The target is a bacterial thioredoxin, a small protein that reduces disulfide bonds in other proteins.

Target sequence: MIQELDTNGFDQLDKSGSMMVEFYSKVCGPCKMLAFVLRDIDKAKPDFPIYTIDFDENKELKERLGVKGFPIMLFLKDGEEVNRITGLQQKPAIVKAIDEIL

The site is a largely nonpolar stretch of helix, made of Gly29, Pro30, Lys32, Met33, Phe36 and Val37, bordered by Cys28 and a loop running through Gly87, Leu88, Gln89 and Gln90. The binder is a helical miniprotein of 78 residues that meets this surface with its first and fourth helices.

Starting binder sequence: NELARAFGDVMRDSPLYDELERRLRRAVARGESLREVMRRLLEENASKLSPDQRAAMAFIVGSGVPIDAEFVRDAFAQ

A model of the two together, with the target as the first chain:
Amino acid sequence: MIQELDTNGFDQLDKSGSMMVEFYSKVCGPCKMLAFVLRDIDKAKPDFPIYTIDFDENKELKERLGVKGFPIMLFLKDGEEVNRITGLQQKPAIVKAIDEIL
Amino acid sequence: NELARAFGDVMRDSPLYDELERRLRRAVARGESLREVMRRLLEENASKLSPDQRAAMAFIVGSGVPIDAEFVRDAFAQ
Repeated sequence: MIQELDTNGFDQLDKSGSMMVEFYSKVCGPCKMLAFVLRDIDKAKPDFPIYTIDFDENKELKERLGVKGFPIMLFLKDGEEVNRITGLQQKPAIVKAIDEIL
Repeated sequence: NELARAFGDVMRDSPLYDELERRLRRAVARGESLREVMRRLLEENASKLSPDQRAAMAFIVGSGVPIDAEFVRDAFAQ
């Protein structure tokens, strides 16, 4: 499942289990490519939650999470960040990071 | 084709951009495998590419997405 959130949506989210939180910008070539990569991963892993957050529209949240650029993928387990990946990465590396937090 | 345009956006600042366009357009004209041309360019030029550019090329090469004349036209459109 892929779902866009804002700060309020993130704060109200049930963070039990394993998930990805991805920050993006609307004017960002690598972000657009990553969106296609994540859709392709989601087809193979439909039960793994992927949440997307606009970097430019959620300034308090990105500062609270220590997000300084885009694209970036945060990997959470039971509400706790256990890993992050900066930039567009090859699909196998992203899948490996997902599998490590399941 | 949004994927092709996104790919073009990532590759635009690459030193490989003009060669990639030329080789892919030539492959279209000759009916050659566009995926194999892209795979070979990635293998031969990885050190000249940023991590983002390598990942973009690797995704296109490894995906089931058709790499055809329309893809090339959209990726290298101005």

None of these binders has been made or tested, so all structures and binding effects are predictions. Each trial applies one or more swaps to the parent sequence, meaning the best design up to that point.

The first trial is Leu3Ile + Arg54Leu + Ala56Leu. In the binder's first helix, Leu3 lies against target Met33 and Phe36; in its fourth, Arg54 grazes target Gln90 and Ala56 rests on Met33. When these swaps are applied, contact with the target should weaken greatly. The variant has no reliably predicted placement, so contacts cannot explain the loss or assign it to one swap.

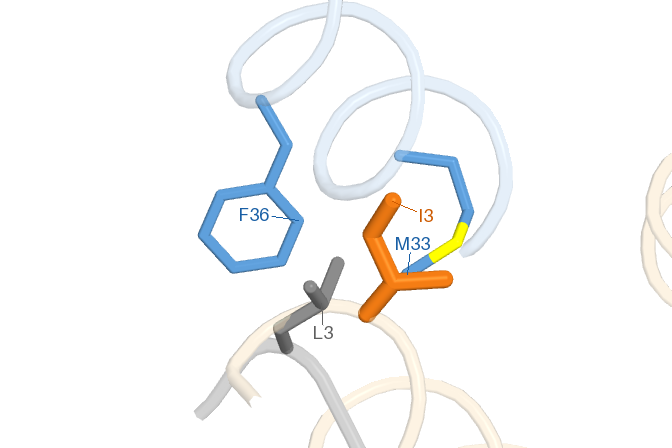
Leu3Ile beside target Met33 and Phe36, with the old side chain in gray, the new one in orange and target residues in blue. Each close-up shows one of several predicted models, with close polar atoms joined by dashes; the text goes by what most predictions agree on, which may be fewer bonds.

Ala55Asn changes a fourth-helix residue that touches target Leu88, Gln89 and Gln90. If you make this swap, predicted binding goes down. The asparagine hydrogen-bonds to Gln90 and the Leu88 backbone but leaves Gln89. Elsewhere, binder Ile60 reaches target Met33, and binder Phe59 loses target Asp40. The new bonds may not repay the accompanying rearrangement in this parent sequence.

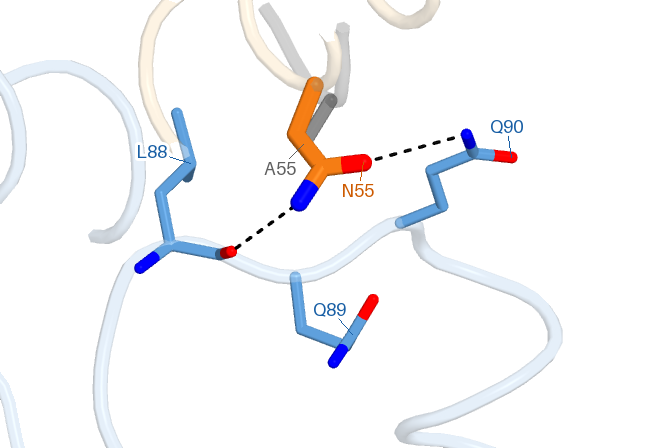
Ala55Asn beside target Leu88, Gln89 and Gln90.

Arg73Glu reverses a charge in the fifth helix, where the arginine has no lasting contact with the target. The variant's predicted affinity rises above that of the parent sequence, and the swap is kept. The glutamate makes no lasting contact either, so the interface does not explain the gain; a longer-range electrostatic effect is one possibility.

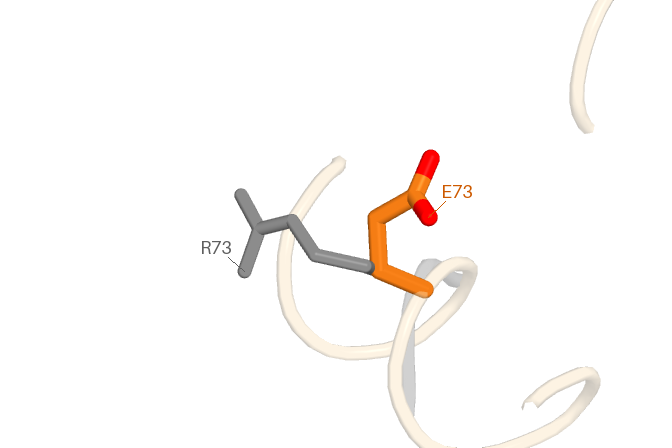
Arg73Glu, with no target residue near enough to be drawn.

Phe59Ile replaces a fourth-helix ring that lies across target Met33, Phe36, Val37 and Asp40. Introduced into this binder, it is a predicted improvement for binding and is carried forward. Isoleucine keeps Met33 and Val37 and trades the other partners for Leu88 and Gln90. Binder Phe7 takes over from Ala6 against target Met33, while binder Asp9 loses its salt bridge to target Lys32 and binder Ala55 leaves target Gln89. A compact, branched hydrocarbon seems to fit between the target's helix and loop better than a ring does.

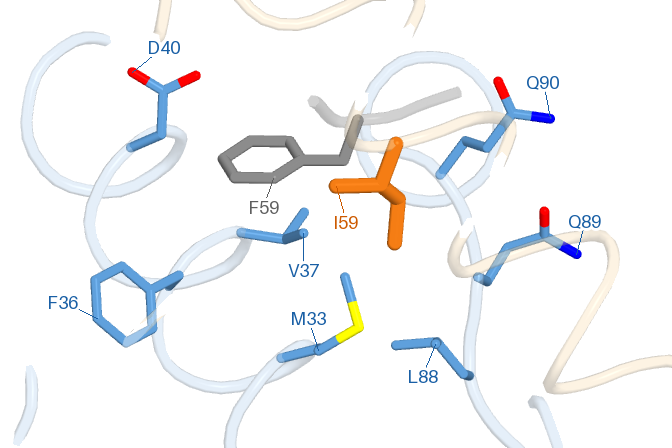
Phe59Ile among target Met33, Phe36, Val37, Asp40, Leu88 and Gln90.

In Asp9Glu + Glu43Arg + Ala55Asn, the outgoing Asp9 only brushes target Gly29 and Lys32, Glu43 in the third helix has no regular target partner, and Ala55 touches target Leu88. With these swaps, contact with the target should strengthen, and the variant becomes the parent sequence. The longer Glu9 forms a salt bridge with target Lys32, Asn55 hydrogen-bonds to the target's Gln90 and Leu88 backbone, and Arg43 stays out of the interface. No swap can take sole credit. Asn55, unfavorable earlier, may sit better alongside Ile59, or its companions may outweigh its cost.

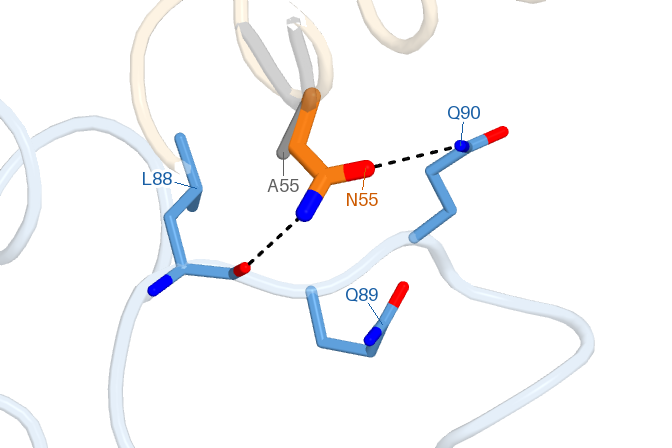
Ala55Asn facing target Leu88, Gln89 and Gln90.

Asp52Phe alters a fourth-helix residue that nestles against target Pro30 and Leu88 and hydrogen-bonds to the Leu88 backbone. If you make this swap, computed binding goes down sharply. The ring touches target Pro30 and Gly87 but loses Leu88. Phenylalanine cannot replace the carboxylate as a hydrogen-bond acceptor, which probably leaves the loop's backbone without a partner at this spot.

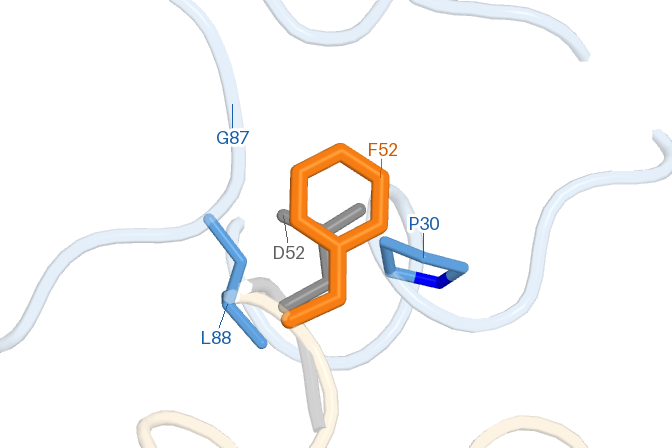
Asp52Phe beside target Pro30, Gly87 and Leu88.

Glu9Asp + Asn55Glu + Ala58Glu changes the binder's salt bridge to target Lys32, its amide bonded to Leu88 and Gln90, and its alanine resting on Gln90. The variant's predicted affinity sinks far below that of the parent sequence. Asp9 keeps the salt bridge and both new glutamates reach target Gln90, but position 55 loses its backbone hydrogen bond. That loss may be costly, as may crowding two more negative charges near binder Asp52.

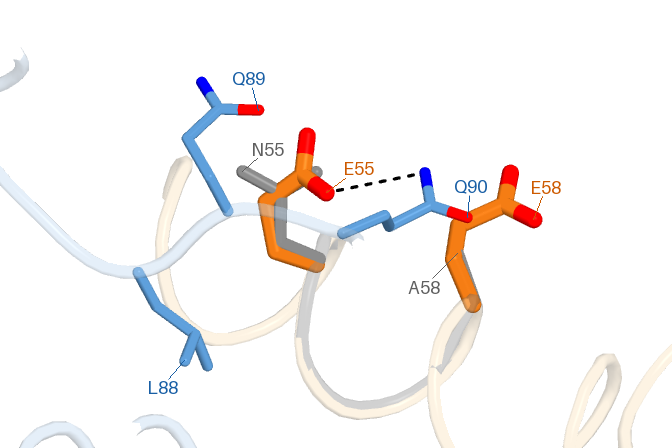
Asn55Glu + Ala58Glu beside target Leu88, Gln89 and Gln90.

Val10Leu lengthens a first-helix side chain seated against target Gly29, Pro30 and Met33. In this binder, the swap is a large setback for modelled binding. Leucine retains only Pro30. Since both side chains are nonpolar, shape is the likely cause: the shorter valine seems to fit closely against the start of the target's helix.

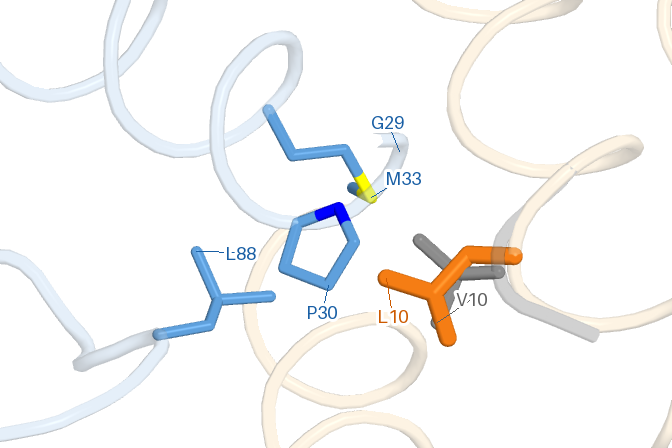
Val10Leu near target Gly29, Pro30, Met33 and Leu88.

Glu32Asp shortens a binder loop residue that does not consistently meet the target. When it is applied, contact with the target should persist about unchanged, and the swap is not adopted. Aspartate keeps the charge and likewise stays out of the interface, so it presumably alters little.

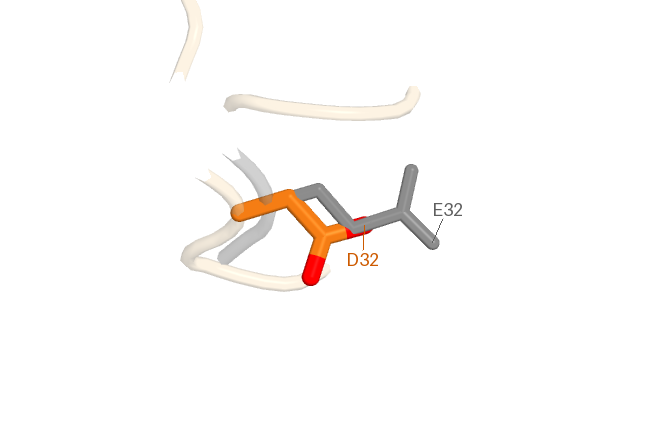
Glu32Asp in the binder, with no target residue close enough to show.

In Glu2Gln + Leu3Met + Asp52Trp, the outgoing Glu2 has no regular target partner, Leu3 covers target Met33 and Phe36, and Asp52 bonds to the target's Leu88 backbone beside Pro30. If you make these swaps, predicted binding drops steeply. Gln2 remains unengaged, Met3 keeps the leucine's partners, and binder Glu9 gains a hydrogen bond to the backbone of target Gly29. Trp52 spreads over target Pro30, Pro71 and Gly87 but gives up Leu88. The resemblance to Asp52Phe makes that the likeliest cause, though this trial does not isolate it.

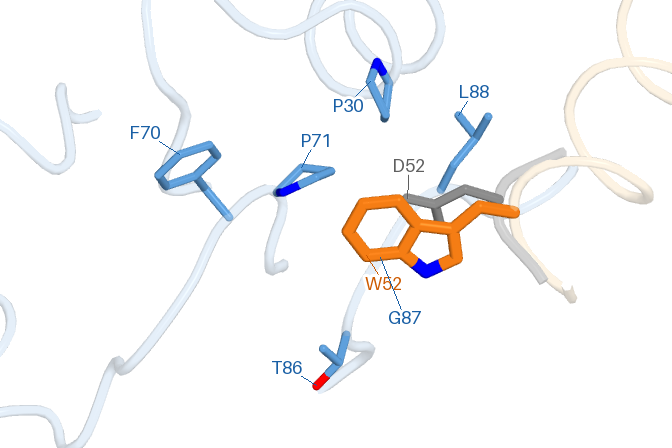
Asp52Trp among target Pro30, Pro71, Gly87 and Leu88.

Glu9Asp, now alone, shortens the side chain paired with target Lys32. The variant's predicted affinity stays about level with that of the parent sequence, which keeps Glu9. Aspartate loses the salt bridge and merely skims target Gly29. The bridge therefore seems to add little, as is common for ion pairs exposed to water, and the earlier gain may owe more to binder Arg43 or Asn55.

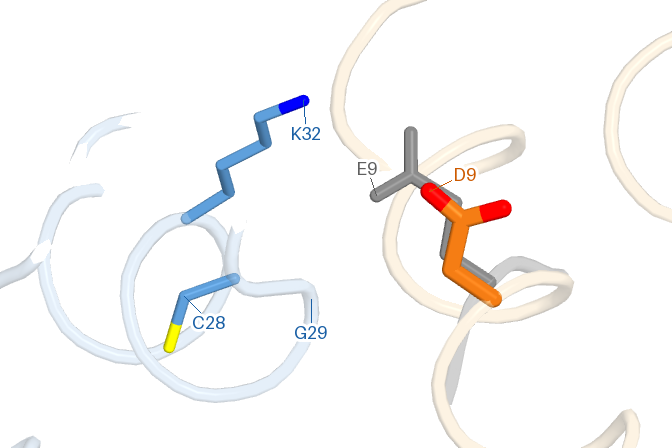
Glu9Asp near target Cys28, Gly29 and Lys32.

Val10Ser + Asp52Arg + Ile60Val replaces the valine on target Gly29, Pro30 and Met33, the aspartate on Pro30 and Leu88, and a fourth-helix isoleucine on Met33. Together, the swaps are a major predicted setback for binding. Ser10 touches target Pro30 and hydrogen-bonds to the Gly29 backbone but leaves Met33. Arg52 retains only Pro30, and Val60 scarcely reaches Met33. Thinner cover over the methionine and the lost bond to Leu88 could both contribute.

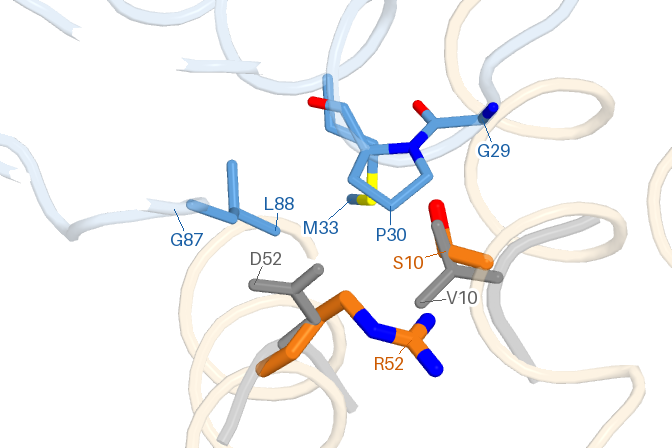
Val10Ser + Asp52Arg beside target Gly29, Pro30, Met33, Gly87 and Leu88.

Val10Glu puts a charge where valine meets target Gly29, Pro30 and Met33. When it is applied, contact with the target should weaken greatly. Like leucine, glutamate holds only Pro30. Excess length is a plausible shared cause, perhaps compounded here by placing a carboxylate against nonpolar surface.

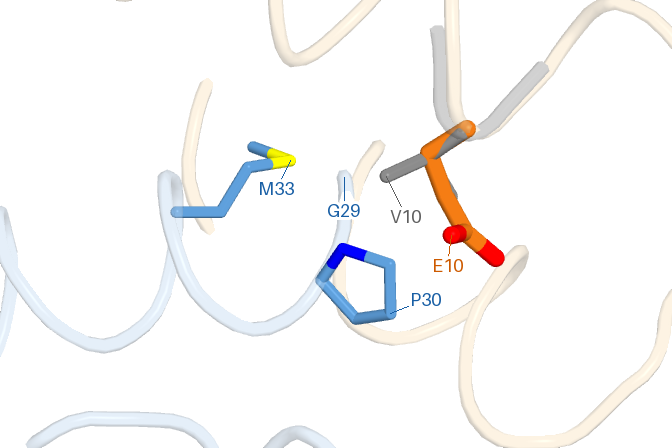
Val10Glu beside target Gly29, Pro30 and Met33.

Phe7Trp enlarges a first-helix ring that leans on target Met33. If you make this swap, computed binding stays roughly put, and the parent sequence keeps phenylalanine. Tryptophan touches the same methionine and finds no new partner, suggesting that either aromatic face serves.

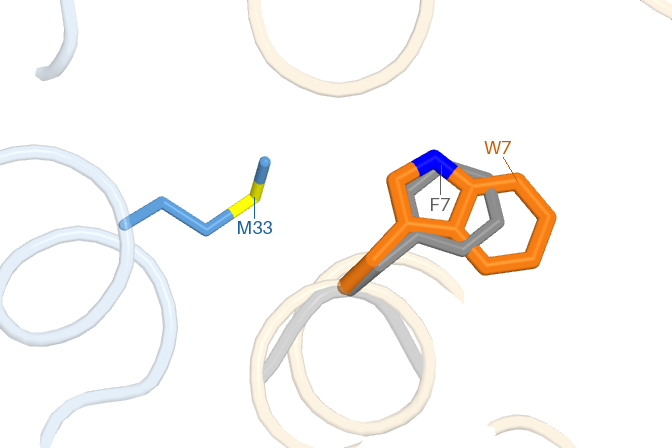
Phe7Trp beside target Met33.

Ile59Tyr changes the residue spanning target Met33, Val37, Leu88 and Gln90. The variant's predicted affinity falls below that of the parent sequence. Tyrosine lies against target Phe36 and Val37 and hydrogen-bonds to Asp40, leaving Met33 and the loop. Binder Leu3 also loses Met33, while target Phe36 gains binder Glu2 and loses binder Val65. The new hydrogen bond apparently cannot make up for isoleucine's compact fit.

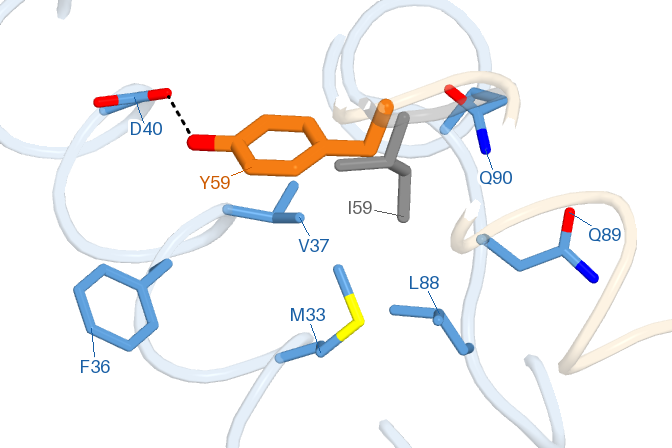
Ile59Tyr among target Met33, Phe36, Val37, Asp40, Leu88 and Gln90.

In Leu3Lys + Ala56Ile + Ala58Gly, the outgoing leucine touches target Met33 and Phe36, and the alanines touch Met33 and Gln90 respectively. Introduced into this binder, the set is a large setback for predicted binding. Lys3 keeps only Phe36, Ile56 meets Met33 and Leu88, and Gly58 hardly reaches Gln90. Binder Ala6 loses target Lys32, and binder Phe7 and Val10 lose Met33. Bulk at position 56 or charge at position 3 may be displacing the first helix.

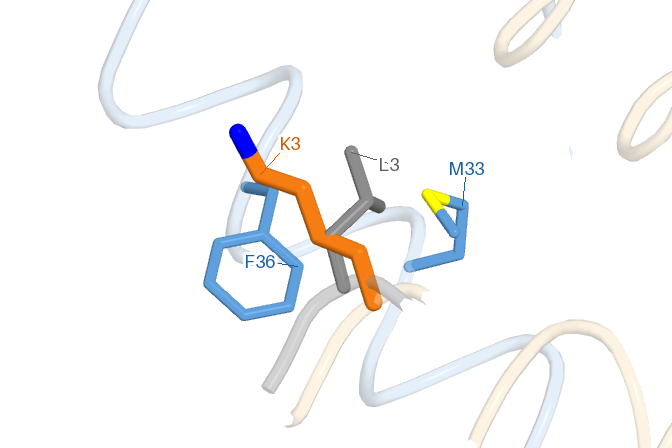
Leu3Lys beside target Met33 and Phe36.

Glu9Asp + Asn55Glu + Ile59Phe changes the partner of target Lys32, the amide bonded to Leu88 and Gln90, and the isoleucine between the target's helix and loop. With these swaps, contact with the target should weaken greatly. Asp9 only brushes Lys32, and Glu55 bonds to the Leu88 backbone but not to Gln90. Phe59 keeps the isoleucine's partners, adding target Gln89 and a backbone hydrogen bond to Gln90, and binder Glu2 pairs with target Arg39. However, binder Val10 loses target Pro30 and Met33, and binder Asp52 loses its bond to Leu88. The binder seems to shift, gaining contacts at the expense of more valuable ones.

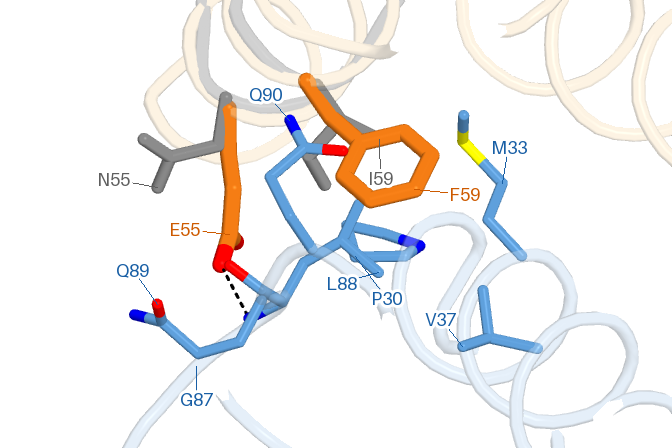
Asn55Glu + Ile59Phe near target Pro30, Met33, Val37, Leu88 and Gln90, with the old binder laid onto the new pose.

The best design overall carries Asp9Glu + Glu43Arg + Ala55Asn + Phe59Ile + Arg73Glu. It is predicted to bind far better than the starting binder, and its interface is modelled with confidence.

Final binder sequence: NELARAFGEVMRDSPLYDELERRLRRAVARGESLREVMRRLLRENASKLSPDQRNAMAIIVGSGVPIDAEFVEDAFAQ

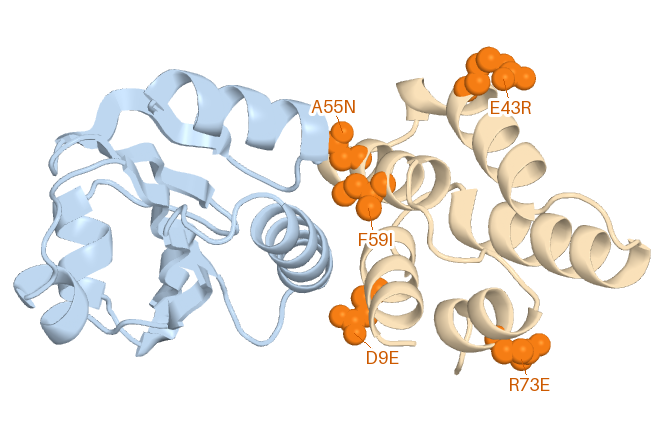
The final complex, with the target in pale blue, the binder in pale orange and side chains that differ from the start as orange spheres.

The predictions favor a binder that surrounds target Met33 with closely fitted nonpolar side chains and offers hydrogen bonds to the loop around target Leu88. On the binder, that means a short, branched valine at position 10 and isoleucine rather than a ring at 59, supported by Leu3, Ala56, Ile60 and either phenylalanine or tryptophan at 7. Facing the loop, they favor aspartate at 52 for its backbone bond, with Ala58 and, depending on its context, Asn55. The salt bridge from position 9 appears optional. They disfavor longer side chains at 10 and bulky replacements at 52. Less certainly, because those swaps come only in combinations, they also disfavor added negative charge at 55 and 58, bulk at 56 and charge at 3.